Interviewer: The target is an ester cyclase from Bacteroidota: MPNKNSTLTYRWFQEVWNNSRKDAIDEMLDDNAIVHGIEGVNTPGPQGFKVFYDSFKQQFPEVHVEVEEAVSEGEYETSRCTVHATTANNQKVTFSGMTHLKIKNNKIVEAWNNFDFLSMYQQLGFKMALQEEVV

The starting minibinder is: SPSLFQVEMLQLNLRTAMLNGFQAIKDLLKDRAETGNTDKEEADRKLAEIFQKRDDSVAEIVKNFLAAAQ

Here is the predicted structure of the unmutated complex.
């Protein structure tokens, strides 16, 4: 088994999210990094990701990401993780995600994220509904 | 509005599609490590193919959900 703790993915979640180091975003994301699969990340690089980061941390002051498994080869990593997040009102949510990275010069240049935000919202009390058409 | 069962099936099917994509990427990376293949353009093409297959599966899953949920 590859050592998940030695991956850039593990260090990213550890520094940025588990240790709440916003400045680590500048250290680990390339200035032009493209981040896919996160609603609201529409600008490349650290500036675009920080918008999402600030919003998510405001909703969830406590966040812990456990990296369940990771594979690293050359400039690529893929991982599966579990997010534990707590709101200011002490509501706790747990949901899974997958992150795939392309890495150059020890920085993330492209990332593809697939997080189960549907489960997150259901745990917060939201329900999915279809909009009725007016005849 | 969709039923609880319909939403649970959507969640399961989407999670399965994502896990299948993750497994395919793991297999790609492990194969590259085992064979020593360092061709970056080939890796990028294979990743794009995996993502496209996943996106096609997601589109079908959503289409079936919307048809069933009425």

Designer: Every structure and change in binding I describe is computed, not measured.

Interviewer: How does the first step, L10I/L29F, alter the binder's recognition of the target?

Designer: Predicted recognition worsens. Binder Leu29 rests against target Val71, Glu73, Tyr76, Glu77 and Thr78. Phenylalanine picks up target Ser72 but leaves Tyr76 through Thr78, perhaps because its ring fits poorly. Binder Ile10 also loosens the contact with target Met128, so either mutation could be responsible.

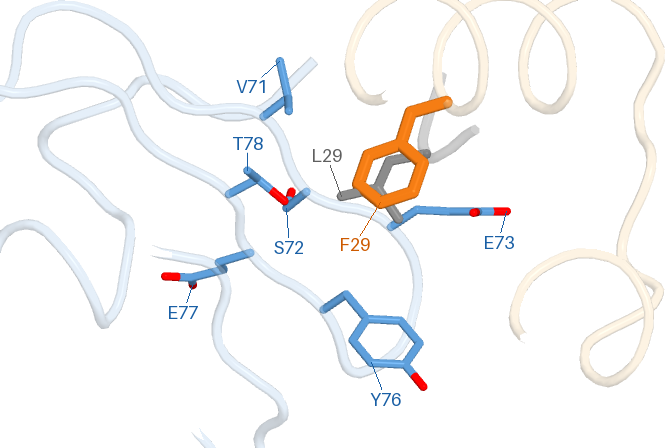
L29F beside target Val71, Glu73 and Tyr76, with the old side chain gray, the new one orange and target residues blue. In every panel, a dashed line is a polar contact in that particular model; the text goes by what most predictions agree on, which may be fewer bonds.

Interviewer: Does L29A push affinity up or down?

Designer: Far down, in the prediction. No reliable binding arrangement emerges. Alanine is probably too short to cover the strand surface between target Val71 and Thr78 as leucine does.

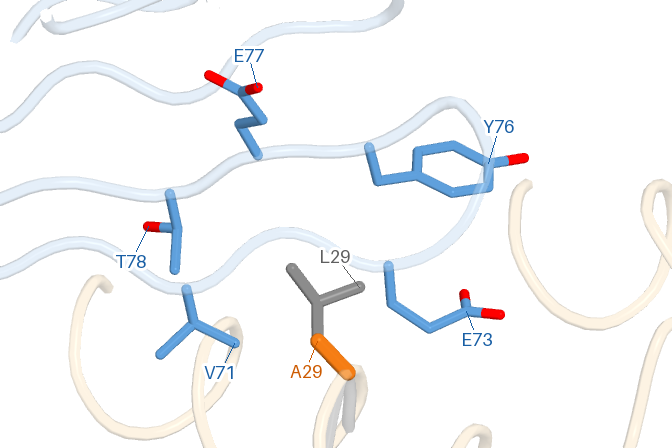
L29A laid onto the parent's pose, near target Val71, Tyr76 and Thr78.

Interviewer: Is K40F/F51M a help, a hindrance, or neither?

Designer: Neither, as modelled, so the parent sequence stays. Binder Phe40 gives up lysine's salt bridge to target Glu75 and backbone hydrogen bond to target Tyr76. Binder Met51 keeps phenylalanine's contact with target Trp112 but loses His100. The contacts don't explain why these losses cost so little.

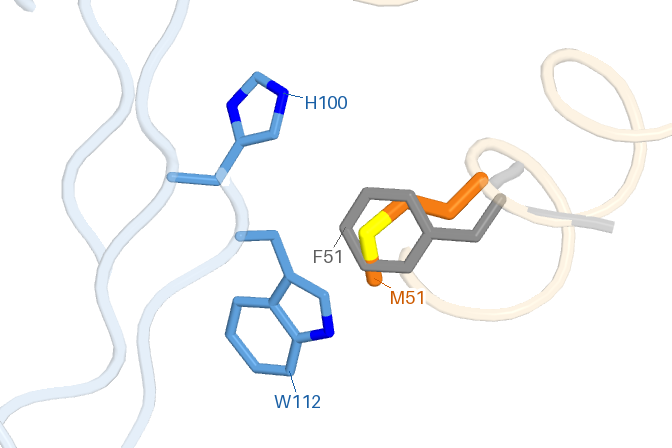
F51M with target His100 and Trp112.

Interviewer: What does A33F do to recognition?

Designer: It is predicted to worsen greatly, leaving no dependable pose. Binder Ala33, in the first helix, only grazes target Glu73. I infer that there is too little room for an aromatic ring.

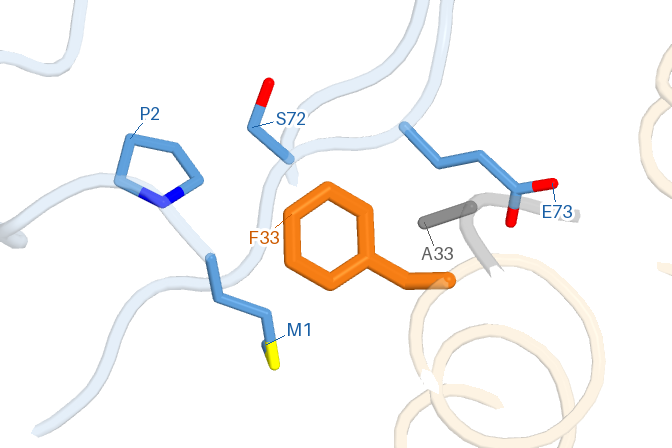
A33F with target Met1, Pro2, Ser72 and Glu73.

Interviewer: Which way does K30L/F51W move affinity?

Designer: Up, by prediction, and this becomes the parent sequence. Binder Leu30 retains lysine's contact with target Val71 and reaches Met1. In the second helix, binder Trp51 stays against target Trp112, trading His100 for Met98 and Asn114. Broader nonpolar packing may be the reason, though neither mutation can be credited alone.

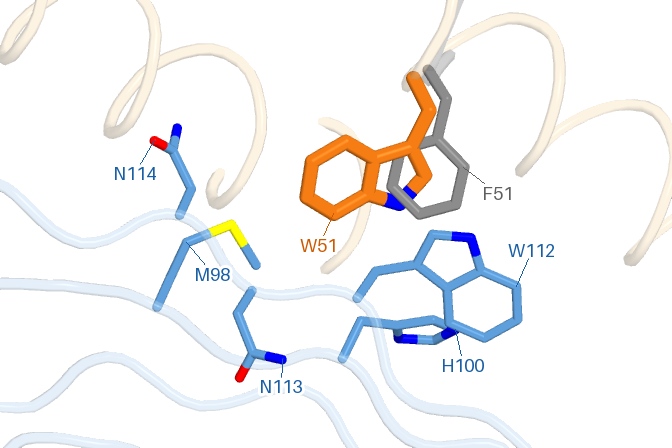
F51W among target Met98, His100, Trp112 and Asn114.

Interviewer: What is your verdict on G21L?

Designer: A predicted help, and it joins K30L/F51W in the parent sequence. Binder Gly21 has no lasting contact, whereas leucine reaches target Met98 and Asn114. It plausibly fills a gap beside the nonpolar methionine, and replacing glycine may also steady the first helix.

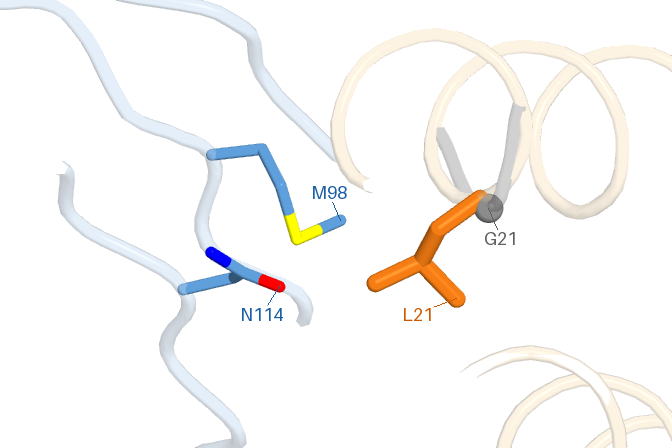
G21L with target Met98 and Asn114.

Interviewer: How does recognition respond to A43I/R54Y?

Designer: It worsens in the model. Binder Ile43 loses alanine's contact with target Tyr76. Binder Tyr54 hydrogen-bonds to target Asn114, as arginine does, and also leans against it, but binder Met18 and Leu21 lose touch with that residue. The salt bridge from binder Arg32 to target Glu73 goes too. Either substitution may disturb the fit.

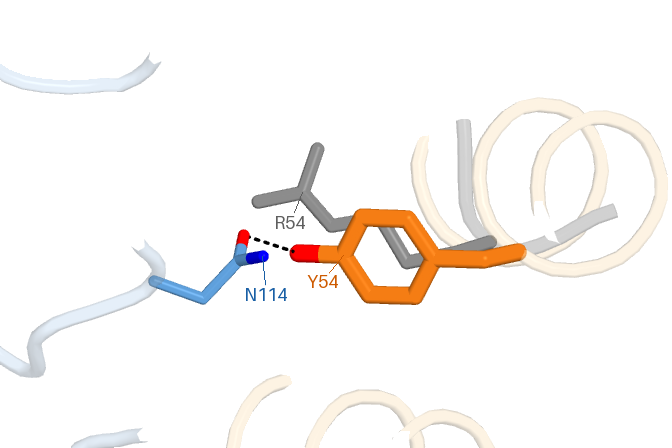
R54Y beside target Asn114.

Interviewer: Would P2L/L29R raise or lower affinity?

Designer: Expected affinity falls sharply, and the binder cannot be placed with confidence. In the parent, Pro2 sits in a loop against target Met128. I suspect arginine more, since it brings a charge to the patch around target Val71 and Tyr76, but the two effects aren't separated.

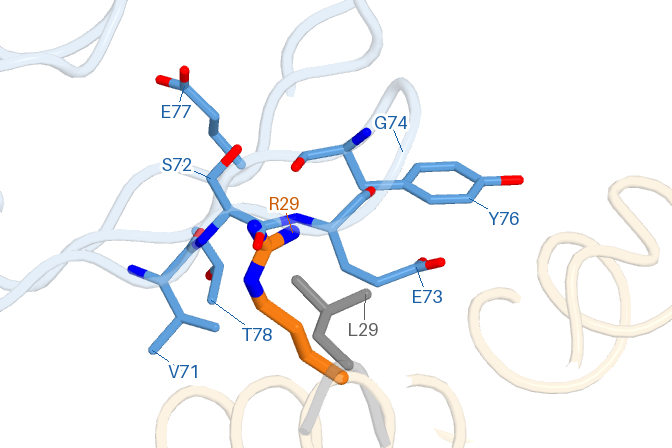
L29R laid onto the parent's pose, near target Val71, Glu73 and Tyr76.

Interviewer: Does D44S help or hinder?

Designer: Neither, really: predicted binding is about the same. Binder Asp44, in the second helix, hydrogen-bonds to target Tyr76 and forms a salt bridge with target Lys102. Serine merely brushes the tyrosine. Those polar links may gain little over interactions with water.

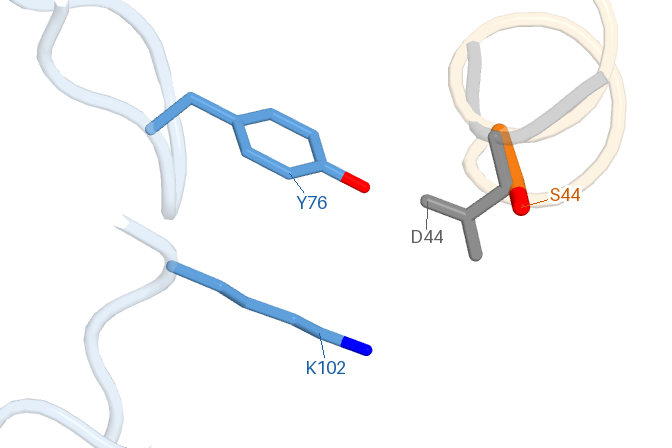
D44S with target Tyr76 and Lys102.

Interviewer: How does Q11N affect recognition?

Designer: Computed recognition is essentially unchanged. Binder Asn11 keeps glutamine's hydrogen bond to target Gln122 but no longer lies against Leu118 on the same helical stretch. That packing seems dispensable here.

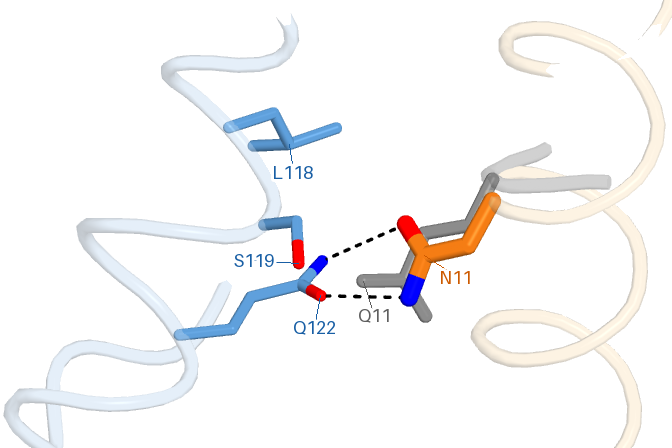
Q11N with target Leu118, Ser119 and Gln122.

Interviewer: Does affinity go up or down with F22G?

Designer: Steeply down, the prediction says. Binder Phe22 spreads across target Glu69, Thr78, Ser79, Arg80 and Met98, while glycine leaves only a faint contact with that methionine. The ring appears to anchor the first helix across the target's strands, and glycine may also loosen the helix.

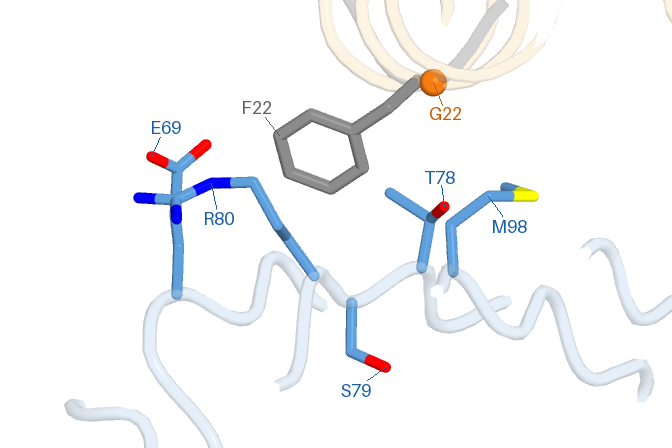
F22G among target Glu69, Thr78, Ser79, Arg80 and Met98.

Interviewer: How do you judge K40R: help, hindrance or neither?

Designer: Neither, according to the model. Binder Arg40 preserves lysine's packing and salt bridge with target Glu75, as one might expect from another long, positively charged side chain.

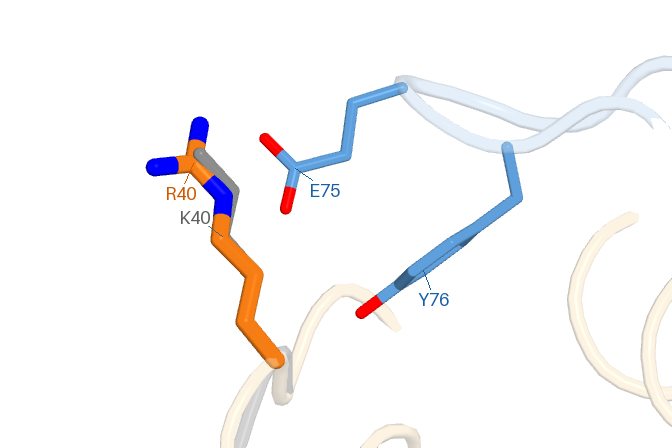
K40R with target Glu75 and Tyr76.

Interviewer: What happens to recognition with D44Q?

Designer: It is predicted to stay about level. Like serine, glutamine at binder position 44 gives up the bonds to target Tyr76 and Lys102. That strengthens the inference that they add little.

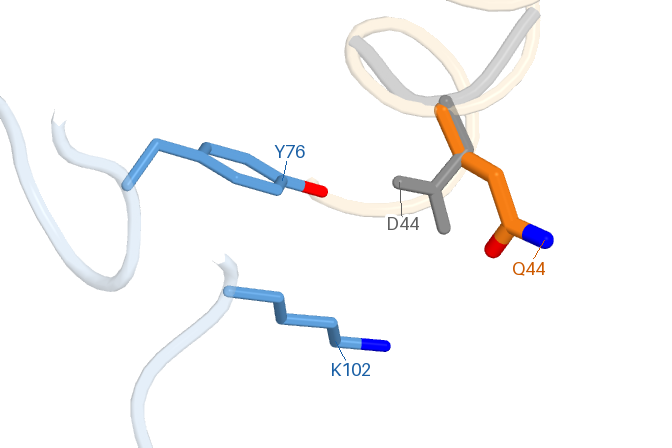
D44Q with target Tyr76 and Lys102.

Interviewer: In which direction does L21M/L29Q push affinity?

Designer: Far down, as computed, with no trustworthy pose. Methionine keeps binder position 21 nonpolar, where leucine meets target Met98. Glutamine makes binder position 29 polar, which probably suits target Val71 and Tyr76 poorly. That fits the earlier changes there, though methionine may share the blame.

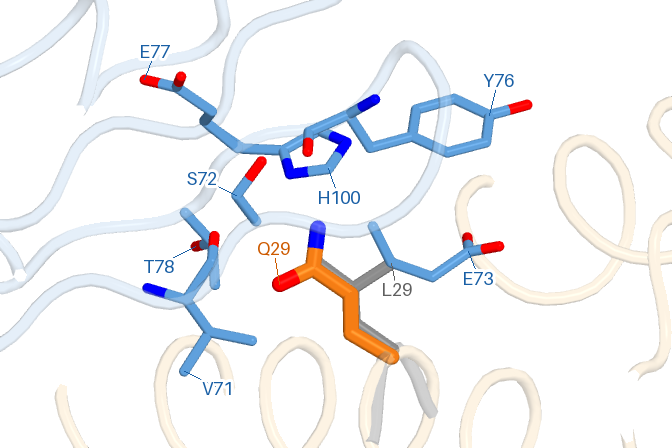
L29Q laid onto the parent's pose, near target Val71, Tyr76 and Thr78.

Interviewer: And your verdict on R15Y?

Designer: Neither help nor hindrance to predicted binding, so it isn't kept. Binder Arg15 skims target Ser96, and tyrosine settles more closely against it. A small polar residue presumably offers the ring little surface to bury.

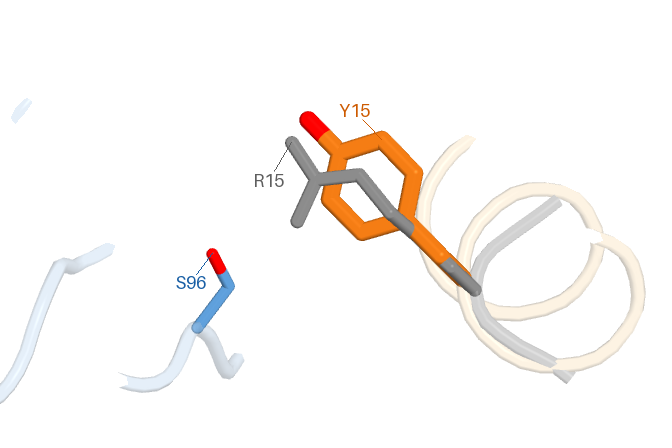
R15Y beside target Ser96.

Interviewer: How does Q11A/L14I change recognition?

Designer: Modelled recognition worsens. Binder Ala11 loses the hydrogen bond to target Gln122 and hardly reaches Leu118. Binder Ile14 loses leucine's light touch on target Leu118, and binder Pro2 leaves target Met128. Since asparagine keeps the hydrogen bond and is tolerated, that bond may matter, but L14I could contribute too.

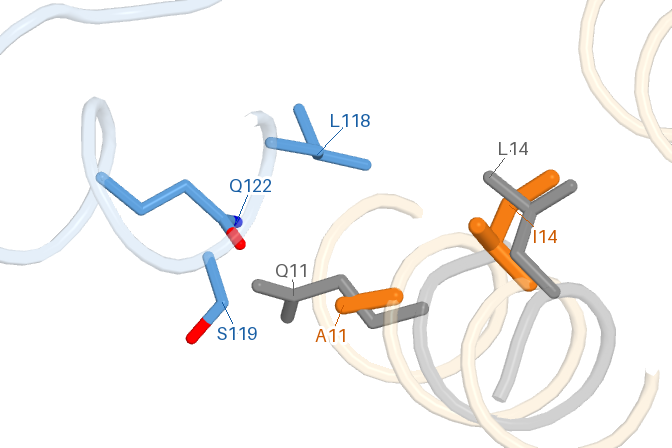
Q11A/L14I with target Leu118, Ser119 and Gln122.

Interviewer: Which design comes out best overall?

Designer: The one carrying G21L/K30L/F51W, which has a confidently modelled interface and is predicted to bind better than the start: SPSLFQVEMLQLNLRTAMLNLFQAIKDLLLDRAETGNTDKEEADRKLAEIWQKRDDSVAEIVKNFLAAAQ

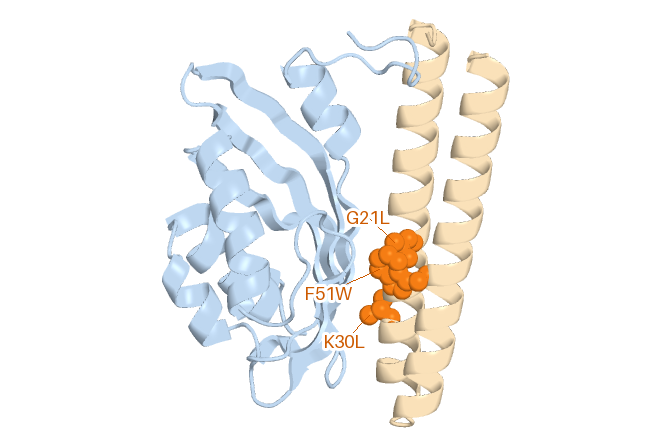
The whole final complex, with the target pale blue, the binder pale orange and side chains that differ from the start as orange spheres.

Interviewer: What does this target want from a binder?

Designer: The predictions favor nonpolar side chains fitted against its strands. The clearest anchors are binder Phe22, a broad ring over target Thr78, Arg80 and Met98, and binder Leu29, a medium-sized aliphatic group by target Val71 and Tyr76. They also favor binder Leu21 against target Met98 and Asn114, and binder Leu30 with Trp51 as a pair. A hydrogen-bonding amide at binder position 11 may be worth keeping for target Gln122, while binder positions 15, 40 and 44 tolerate the replacements tried without gain.

On the binder, the predictions argue against stripping the ring from position 22, shrinking Leu29 or putting a bulky ring at position 33. Aromatic, charged or polar replacements for Leu29 also look unfavorable, as do A43I/R54Y and Q11A/L14I, though that evidence comes only from paired mutations.